An aspartate in a surface loop is the landmark of this site on bacterial adenosylcobinamide kinase. Flanked by glycines, it lies near a helical valine and asparagine, and the binder facing it is a nanobody (VHH).

Target sequence: MSRIVLVTGGARSGKSRLAEGMALAYGDPLGYVATGRAGDGEMAERIARHRQRRGSMWQTMEEPLLLKEVIVGHDGYFKAILVDCVTLWLSNLLFAHNDRGRVLDEVRELADVLPNLATPLVLVTNEVGAGIVPENALARTFRDLAGEANQILASAADEVHVAMCGLPLKLKG

Starting nanobody: DVQLQESGGGLVQAGGSLRLSCAASGSISSLRSVGWWRQAPGKEREFVARIYNSGSKYLADSVKGRFTISIDSAENTLALQMNRLKPEDTAVYYCFALDSDNYWGQGTQVTVSS

Folding the sequences together gives this model.
Amino acid sequence: MSRIVLVTGGARSGKSRLAEGMALAYGDPLGYVATGRAGDGEMAERIARHRQRRGSMWQTMEEPLLLKEVIVGHDGYFKAILVDCVTLWLSNLLFAHNDRGRVLDEVRELADVLPNLATPLVLVTNEVGAGIVPENALARTFRDLAGEANQILASAADEVHVAMCGLPLKLKG
Amino acid sequence: DVQLQESGGGLVQAGGSLRLSCAASGSISSLRSVGWWRQAPGKEREFVARIYNSGSKYLADSVKGRFTISIDSAENTLALQMNRLKPEDTAVYYCFALDSDNYWGQGTQVTVSS
Repeated sequence: MSRIVLVTGGARSGKSRLAEGMALAYGDPLGYVATGRAGDGEMAERIARHRQRRGSMWQTMEEPLLLKEVIVGHDGYFKAILVDCVTLWLSNLLFAHNDRGRVLDEVRELADVLPNLATPLVLVTNEVGAGIVPENALARTFRDLAGEANQILASAADEVHVAMCGLPLKLKG
Repeated sequence: DVQLQESGGGLVQAGGSLRLSCAASGSISSLRSVGWWRQAPGKEREFVARIYNSGSKYLADSVKGRFTISIDSAENTLALQMNRLKPEDTAVYYCFALDSDNYWGQGTQVTVSS
């Protein structure tokens, strides 16, 4: 199985189900990194589902900012790590730094560590740029930033998949 | 299997320094990565630092600028140089190695007094 997999798609595309299935194939135990805060209703439901499995297959790690650190720190600890998701991580970084250059530096630092990892990693992200171009500058900045980050991560990944209409399409690997 | 043995722990005043060492039964250079984790009383183990066989080094944000990780290939030992120690660095420090499996040492106590 490929060691580093990026899964992308739009809202309700089936990307989370696809990514979870890929991680499950590696066995037990599995790491689940939640980059959204528990106050987000959708993220809270995802976290609750994975916590329901606590003590069996999945261990949940809530980490909105220090993604590289949690991955490197747990390298070799799990059979695979699922990150849910890159898009929220980028949003968190942009909010914390208010500096797109620093956000992209964080993304490059993550990409730089990926070849060293022994633990299979499944990263979930979004195709943010496929929708309507936002009217406000901050939303346009985030749209462009997410697209650039996805390219950096896709370049470092062994496989890239897109989920469209509930169907997977392999773009790389 | 790789056996790991830590040494160099002890009691030190805040602001002081300690150097931890980890001896391995097999060649450290043949392992995918080696490093250090720590566990404070009542807390989860947390990552401190690691070196991959590529030479890449990673340190936790809480110790960057204060701790240095290194390998002495001639002695086949992993070291953690800890400077400007703080009371919050008090923990049992574990040597960690990763290959096809993971391996842990027994731990060495580091206590930093105010």

All structures here are computed, and the effect of each substitution is inferred from a model's assessment of the interface, with nothing measured. Numbering runs sequentially along each chain and follows no antibody scheme.

At the start, the nanobody's CDR2 meets target Val72, Asp75 and Asn116. CDR1 reaches target Asn116 to Ala118, CDR3 lies by Gly76, and framework residues cover Gly73. Each variant is built on and compared with the reference, the best design up to that point. Substitutions are always in the binder.

## Arg50 to His, Phe96 to Lys

Arg50 in CDR2 rests on target Val72 and hydrogen bonds to the backbone of Val72 and Asp75. Phe96 in CDR3 only grazes Asp75. With both replaced, the model finds binding less likely. His50 keeps the Val72 contact but loses the hydrogen bonds, and binder Tyr52 no longer lies against Asp75. Lys96 bonds to the Asp75 backbone, apparently without making up for these losses.

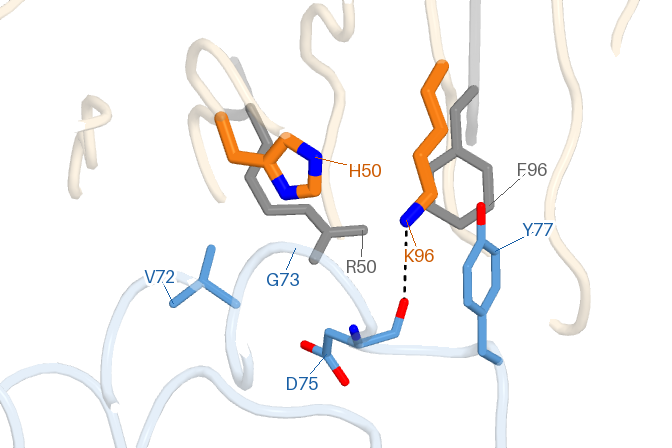
Arg50 to His and Phe96 to Lys near target Val72 and Asp75, with old side chains gray, new ones orange and target residues blue. Dashes in these pictures mark polar contacts in a single prediction; some don't hold up in repeat predictions, and the text doesn't count them.

## Arg32 to Asn, Leu98 to Ser

Arg32 in CDR1 hydrogen bonds to the backbone of target Asn116 and Leu117 and touches Ala118, though it sits near the like charge of target Arg3. Leu98 in CDR3 covers Asp75, Gly76 and Ala118. This variant is less likely to bind, by the model. Asn32 merely brushes Asn116 and Ala118, and Ser98 hardly reaches Ala118. Either side chain may be too short to span the gap.

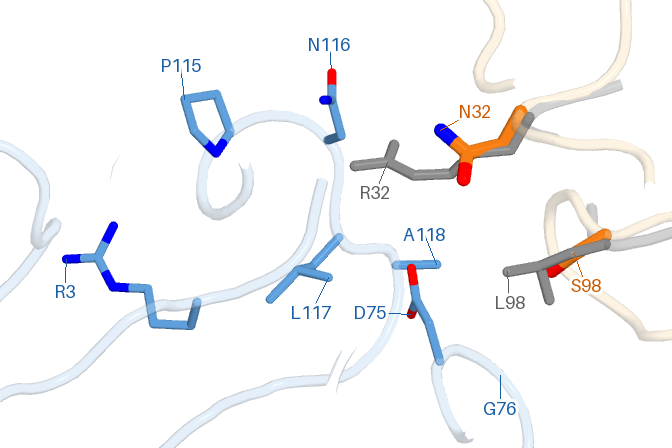
Arg32 to Asn and Leu98 to Ser, with target Arg3, Asp75, Gly76 and Asn116 to Ala118.

## Leu31 to Phe, Asn102 to Pro

Leu31 in CDR1 has no stable contact with the target, while Asn102 in CDR3 hydrogen bonds to the backbone of target Gly76. The model rates the pair more likely to bind, and it becomes the reference. Phe31 also stays clear of the target, and Pro102 only skims Gly76, but binder Phe96 now settles against that glycine. The contacts do not clearly explain the gain or assign it to either substitution.

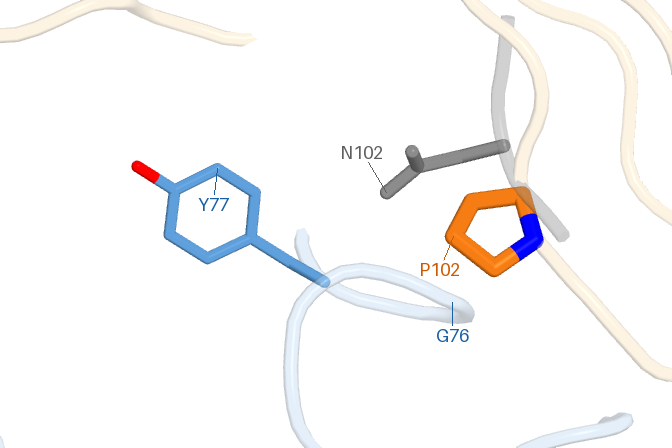
Asn102 to Pro beside target Gly76 and Tyr77.

## Arg32 to Trp, Tyr52 to Gln

In this reference, Arg32 leans on target Leu117 and Ala118. Tyr52 in CDR2 hydrogen bonds to Asp75 and lies against both it and Asn116. Predicted binding becomes far less likely, and the model cannot place the nanobody reliably. Tryptophan may be too bulky, or flexible glutamine may be a poor stand-in for the tyrosine ring.

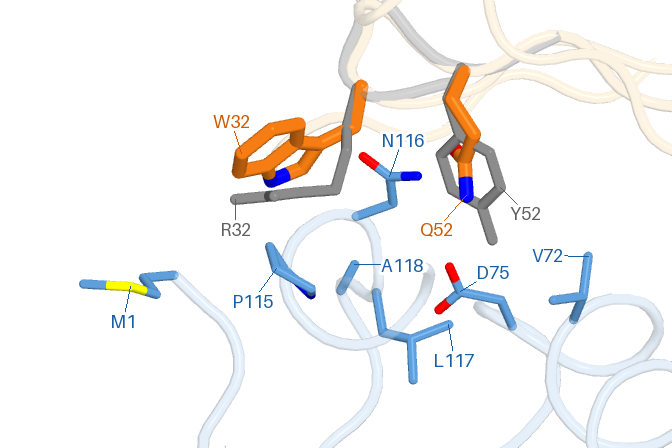
Arg32 to Trp and Tyr52 to Gln, laid onto the reference pose near target Asp75 and Asn116 to Ala118.

## Arg50 to Ile, Leu98 to Thr

Arg50 bonds to the backbone of target Val72 and Asp75, and Leu98 spans Asp75, Gly76 and Ala118. By the model, this variant is much less likely to bind, and its position is uncertain. Isoleucine has no side-chain hydrogen bond donor and threonine covers less surface than leucine, so both could contribute.

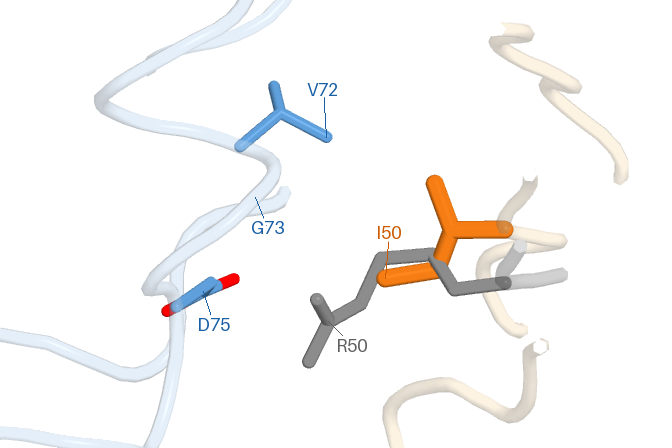
Arg50 to Ile with target Val72, Gly73 and Asp75.

## Pro102 to Gly

Pro102 makes only glancing contact with target Gly76. Glycine leaves the modelled likelihood of binding about the same, so the reference stays. Gly102 has no lasting target contact, which suggests that the proline's ring and rigidity matter little here.

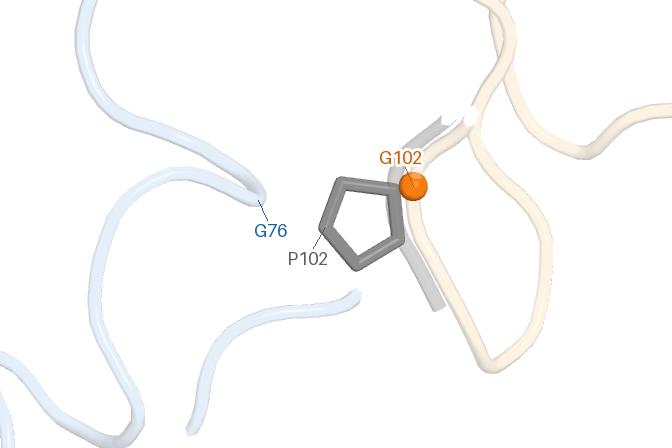
Pro102 to Gly next to target Gly76.

## Ser56 to Ala

Ser56 in CDR2 sits just within reach of target Asn116. The model sees this variant as about equally likely to bind, and it is not carried forward. Ala56 grazes Asn116 in the same way, so the hydroxyl seems dispensable. Binder Tyr52 loses its close fit against Asp75, and Phe96 its contact with Gly76, at no evident cost.

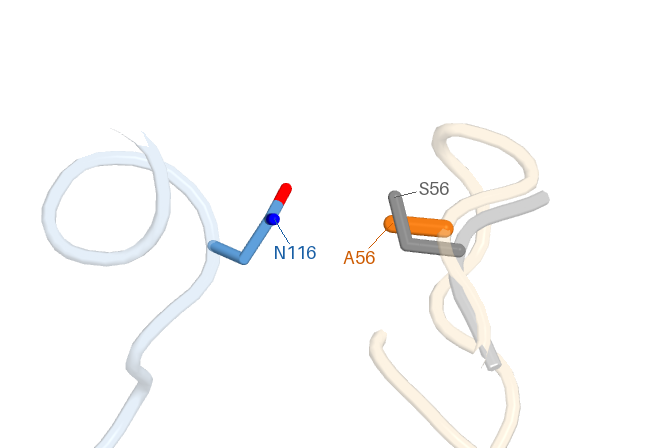
Ser56 to Ala next to target Asn116.

## Tyr52 to His, Tyr58 to Arg

Tyr52 bridges target Asp75 and Asn116, while Tyr58, also in CDR2, lies across Val72 and Val113. Replacing both makes binding less likely in the model, and the nanobody docks differently. His52 still bonds to Asp75 but now touches Leu117 and Ala118. Arg58 meets Pro115 and forms a salt bridge with Asp158. That new charge pair may be a poor trade for an aromatic ring over the valines.

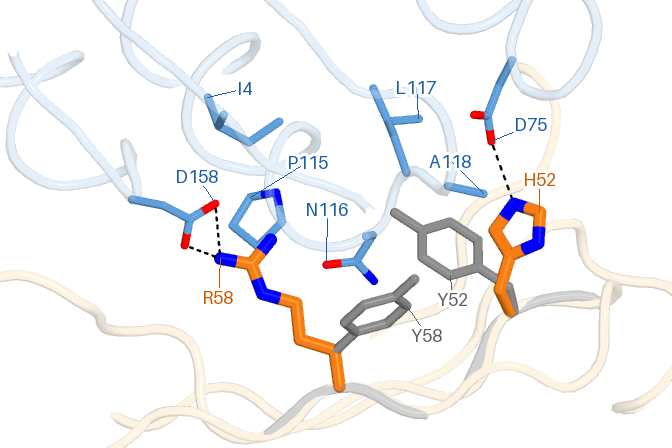
Tyr52 to His and Tyr58 to Arg near target Asp75, Pro115 and Asp158, with the old binder laid onto the new pose.

## Arg32 to Tyr, Arg50 to Met

Arg32 touches target Leu117 and Ala118, and Arg50 bonds to the backbone of Val72 and Asp75. The modelled chance of binding drops sharply, and no dependable arrangement emerges. Methionine has much of arginine's length but cannot donate those hydrogen bonds. The share due to Tyr32 is unknown.

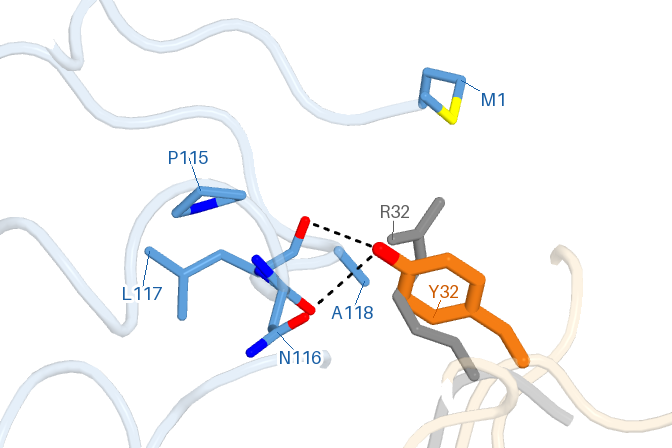
Arg32 to Tyr near target Met1 and Pro115 to Ala118.

## Arg50 to Leu

Here the only residue changed is Arg50, with its bonds to the target backbone at Val72 and Asp75. The variant is far less likely to bind, by the model, which settles on no clear docking. Losing this arginine is therefore enough to undo the predicted interface. Backbone carbonyls need donors, and leucine would probably cover them without satisfying them.

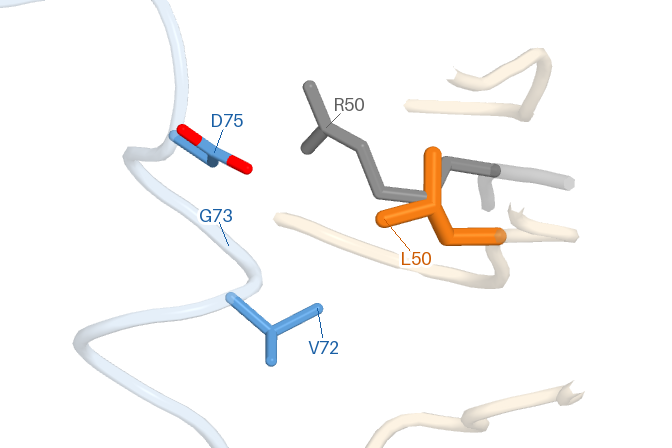
Arg50 to Leu with target Val72, Gly73 and Asp75.

## Arg50 to Tyr, Leu98 to His

Both Arg50 and Leu98 touch target Asp75, the arginine also bonding to the backbone and the leucine extending to Gly76 and Ala118. The model judges binding much less likely and leaves the placement unresolved. A hydroxyl on a rigid ring probably cannot reproduce arginine's spread of donors, although His98 may add to the loss.

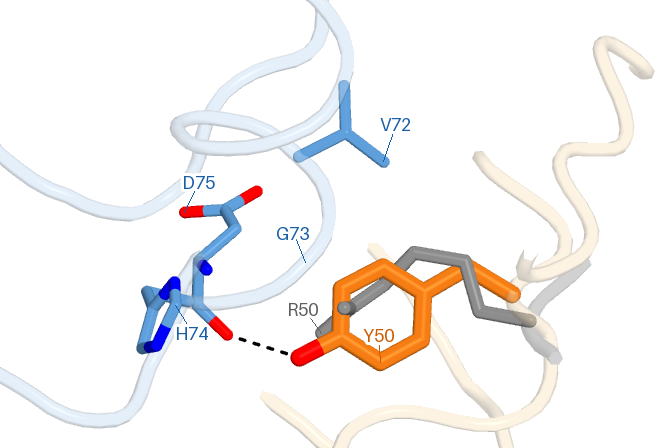
Arg50 to Tyr with target Val72 to Asp75.

## Arg32 to His, Pro102 to Gly

Arg32 rests against target Leu117 and Ala118, and Pro102 skims Gly76. Together the substitutions make the design more likely to bind, by the model, and it becomes the reference.

His32 hydrogen bonds to the Asn116 backbone and keeps the Ala118 contact, while Gly102 has no steady partner. In the framework, Trp37 trades its close fit against target His74 and Tyr77 for hydrogen bonds to Tyr77 and the Gly73 backbone, and Phe47 reaches Glu69. Since Gly102 alone changed little, His32 is the likelier cause. Its compact, polar ring may suit this stretch of backbone.

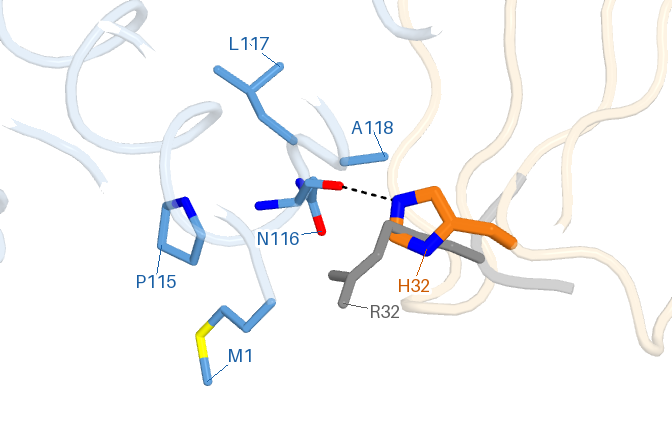
Arg32 to His near target Met1 and Pro115 to Ala118.

## Arg50 to Tyr, Ser56 to Tyr

Arg50 lies against target Val72 and Asp75 and bonds to their backbone, while Ser56 just reaches Asn116. With tyrosine at both positions, predicted binding is far less likely and the complex is poorly defined. The missing arginine could account for this, so little can be concluded about Tyr56.

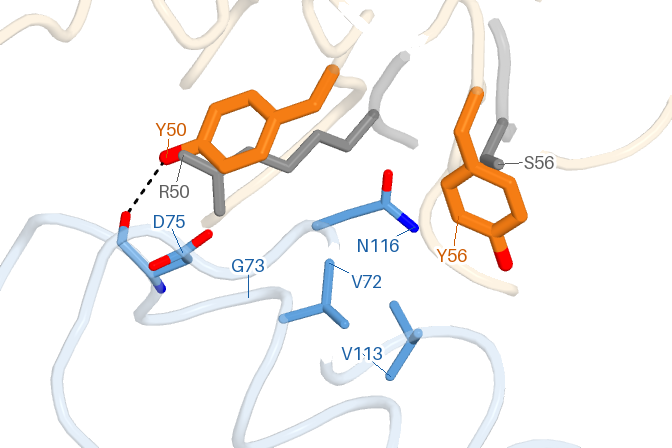
Arg50 to Tyr and Ser56 to Tyr with target Val72, Asp75, Val113 and Asn116.

## Tyr52 to Val, Tyr58 to His

Tyr52 hydrogen bonds to target Asp75 and touches Asn116. Tyr58 now covers Lys68, Val72 and Val113 and bonds to Asn116. The model considers this pair much less likely to bind and offers no trustworthy structure. Valine cannot bond to Asp75, and histidine is shorter and more polar than tyrosine, so both contacts may suffer.

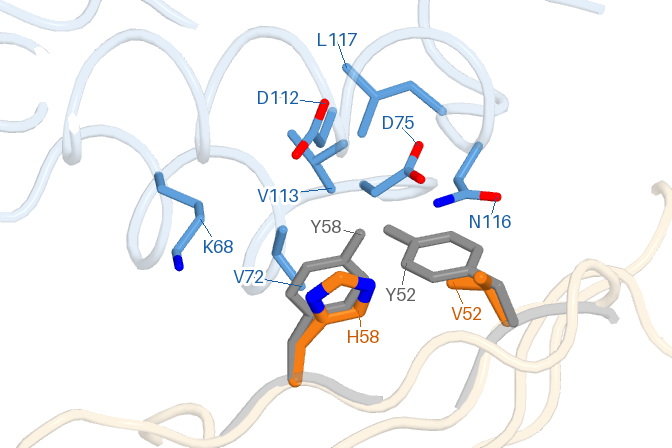
Tyr52 to Val and Tyr58 to His, laid onto the reference pose near target Val72, Asp75, Val113 and Asn116.

## Tyr58 to Leu, Phe96 to Leu

Tyr58 joins its cover of target Lys68, Val72 and Val113 to a bond with Asn116, whereas Phe96 scarcely meets Asp75. Binding again becomes far less likely in the model, with no convincing placement. Leu58 lacks both the flat ring and the hydroxyl, though Leu96 could also disturb CDR3.

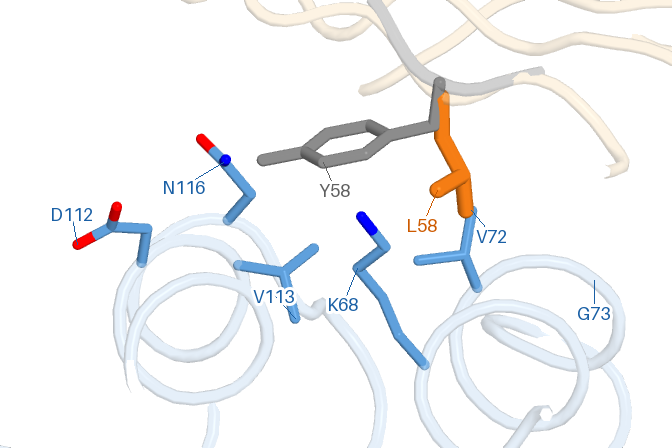
Tyr58 to Leu, laid onto the reference pose near target Lys68, Val72, Val113 and Asn116.

## Tyr58 to Phe

This substitution removes only the hydroxyl that bonds to target Asn116. By the model, the variant is less likely to bind. Phe58 still covers Lys68, Val72 and Val113, but the Asn116 bond is gone, as is the bond from binder Trp37 to target Tyr77. The ring appears enough to hold the pose, with the hydroxyl adding a useful polar link.

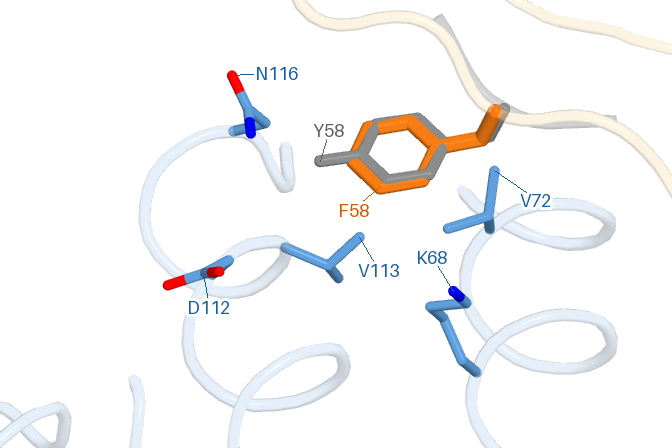
Tyr58 to Phe with target Lys68, Val72, Val113 and Asn116.

## Ser100 to Gly

Ser100 in CDR3 has no consistent contact with the target. The glycine variant is more likely to bind, by the model, and becomes the reference. Gly100 makes no steady contact either, so the interface does not explain the gain. Glycine may let the loop turn more easily.

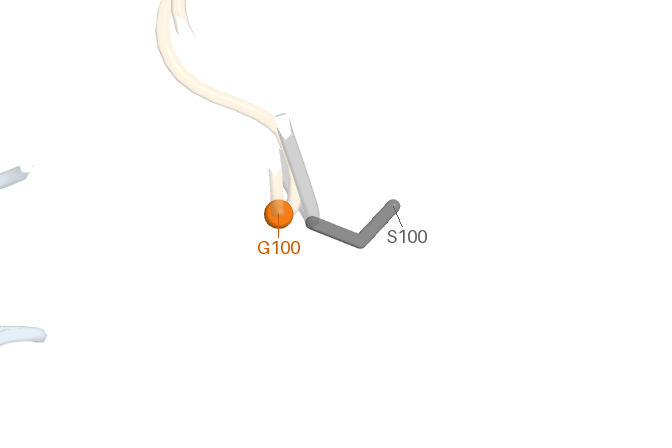
Ser100 to Gly, with no target residue close enough to draw.

## What the predictions favor

The best design carries Phe31, His32, Gly100 and Gly102. By the model, it is far more likely to bind than the starting nanobody, and its interface is predicted with confidence.

Final nanobody: DVQLQESGGGLVQAGGSLRLSCAASGSISSFHSVGWWRQAPGKEREFVARIYNSGSKYLADSVKGRFTISIDSAENTLALQMNRLKPEDTAVYYCFALDGDGYWGQGTQVTVSS

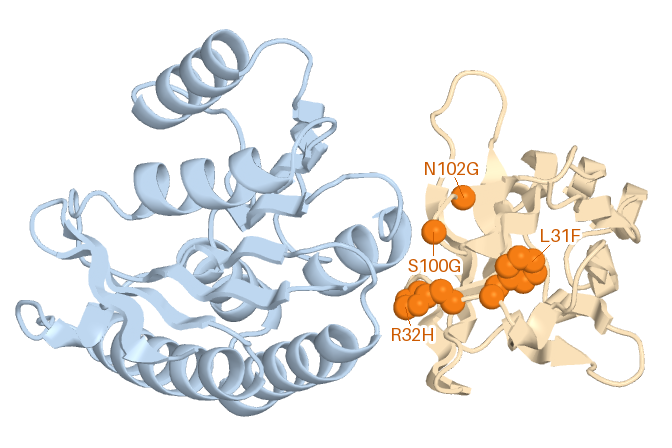
The final complex, with the target pale blue, the binder pale orange and side chains that differ from the start as orange spheres.

The predictions favor a binder that supplies hydrogen bonds to the target's exposed backbone and lays aromatic rings over its helical surface. Arg50 is central, bonding to the backbone of target Val72 and Asp75. Every variant lacking it fares worse, although only leucine was tried alone.

Position 58 does best with tyrosine, whose ring covers target Val72 and Val113 while its hydroxyl reaches Asn116. Tyr52 links Asp75 and Asn116, and Leu98 covers Gly76. Both look worth keeping, though they were only changed alongside other residues. At position 32, histidine is favored for the Asn116 backbone and Ala118. Framework Trp37, Phe47 and Trp104, never varied, complete the surface from target Glu69 to Tyr77.

Away from these anchors, small residues are tolerated at 56 and 102, and glycine is favored at 100. The predictions argue against hydrophobic or aromatic replacements for Arg50, against removing the Tyr58 hydroxyl, and against swapping out both CDR2 tyrosines at 52 and 58.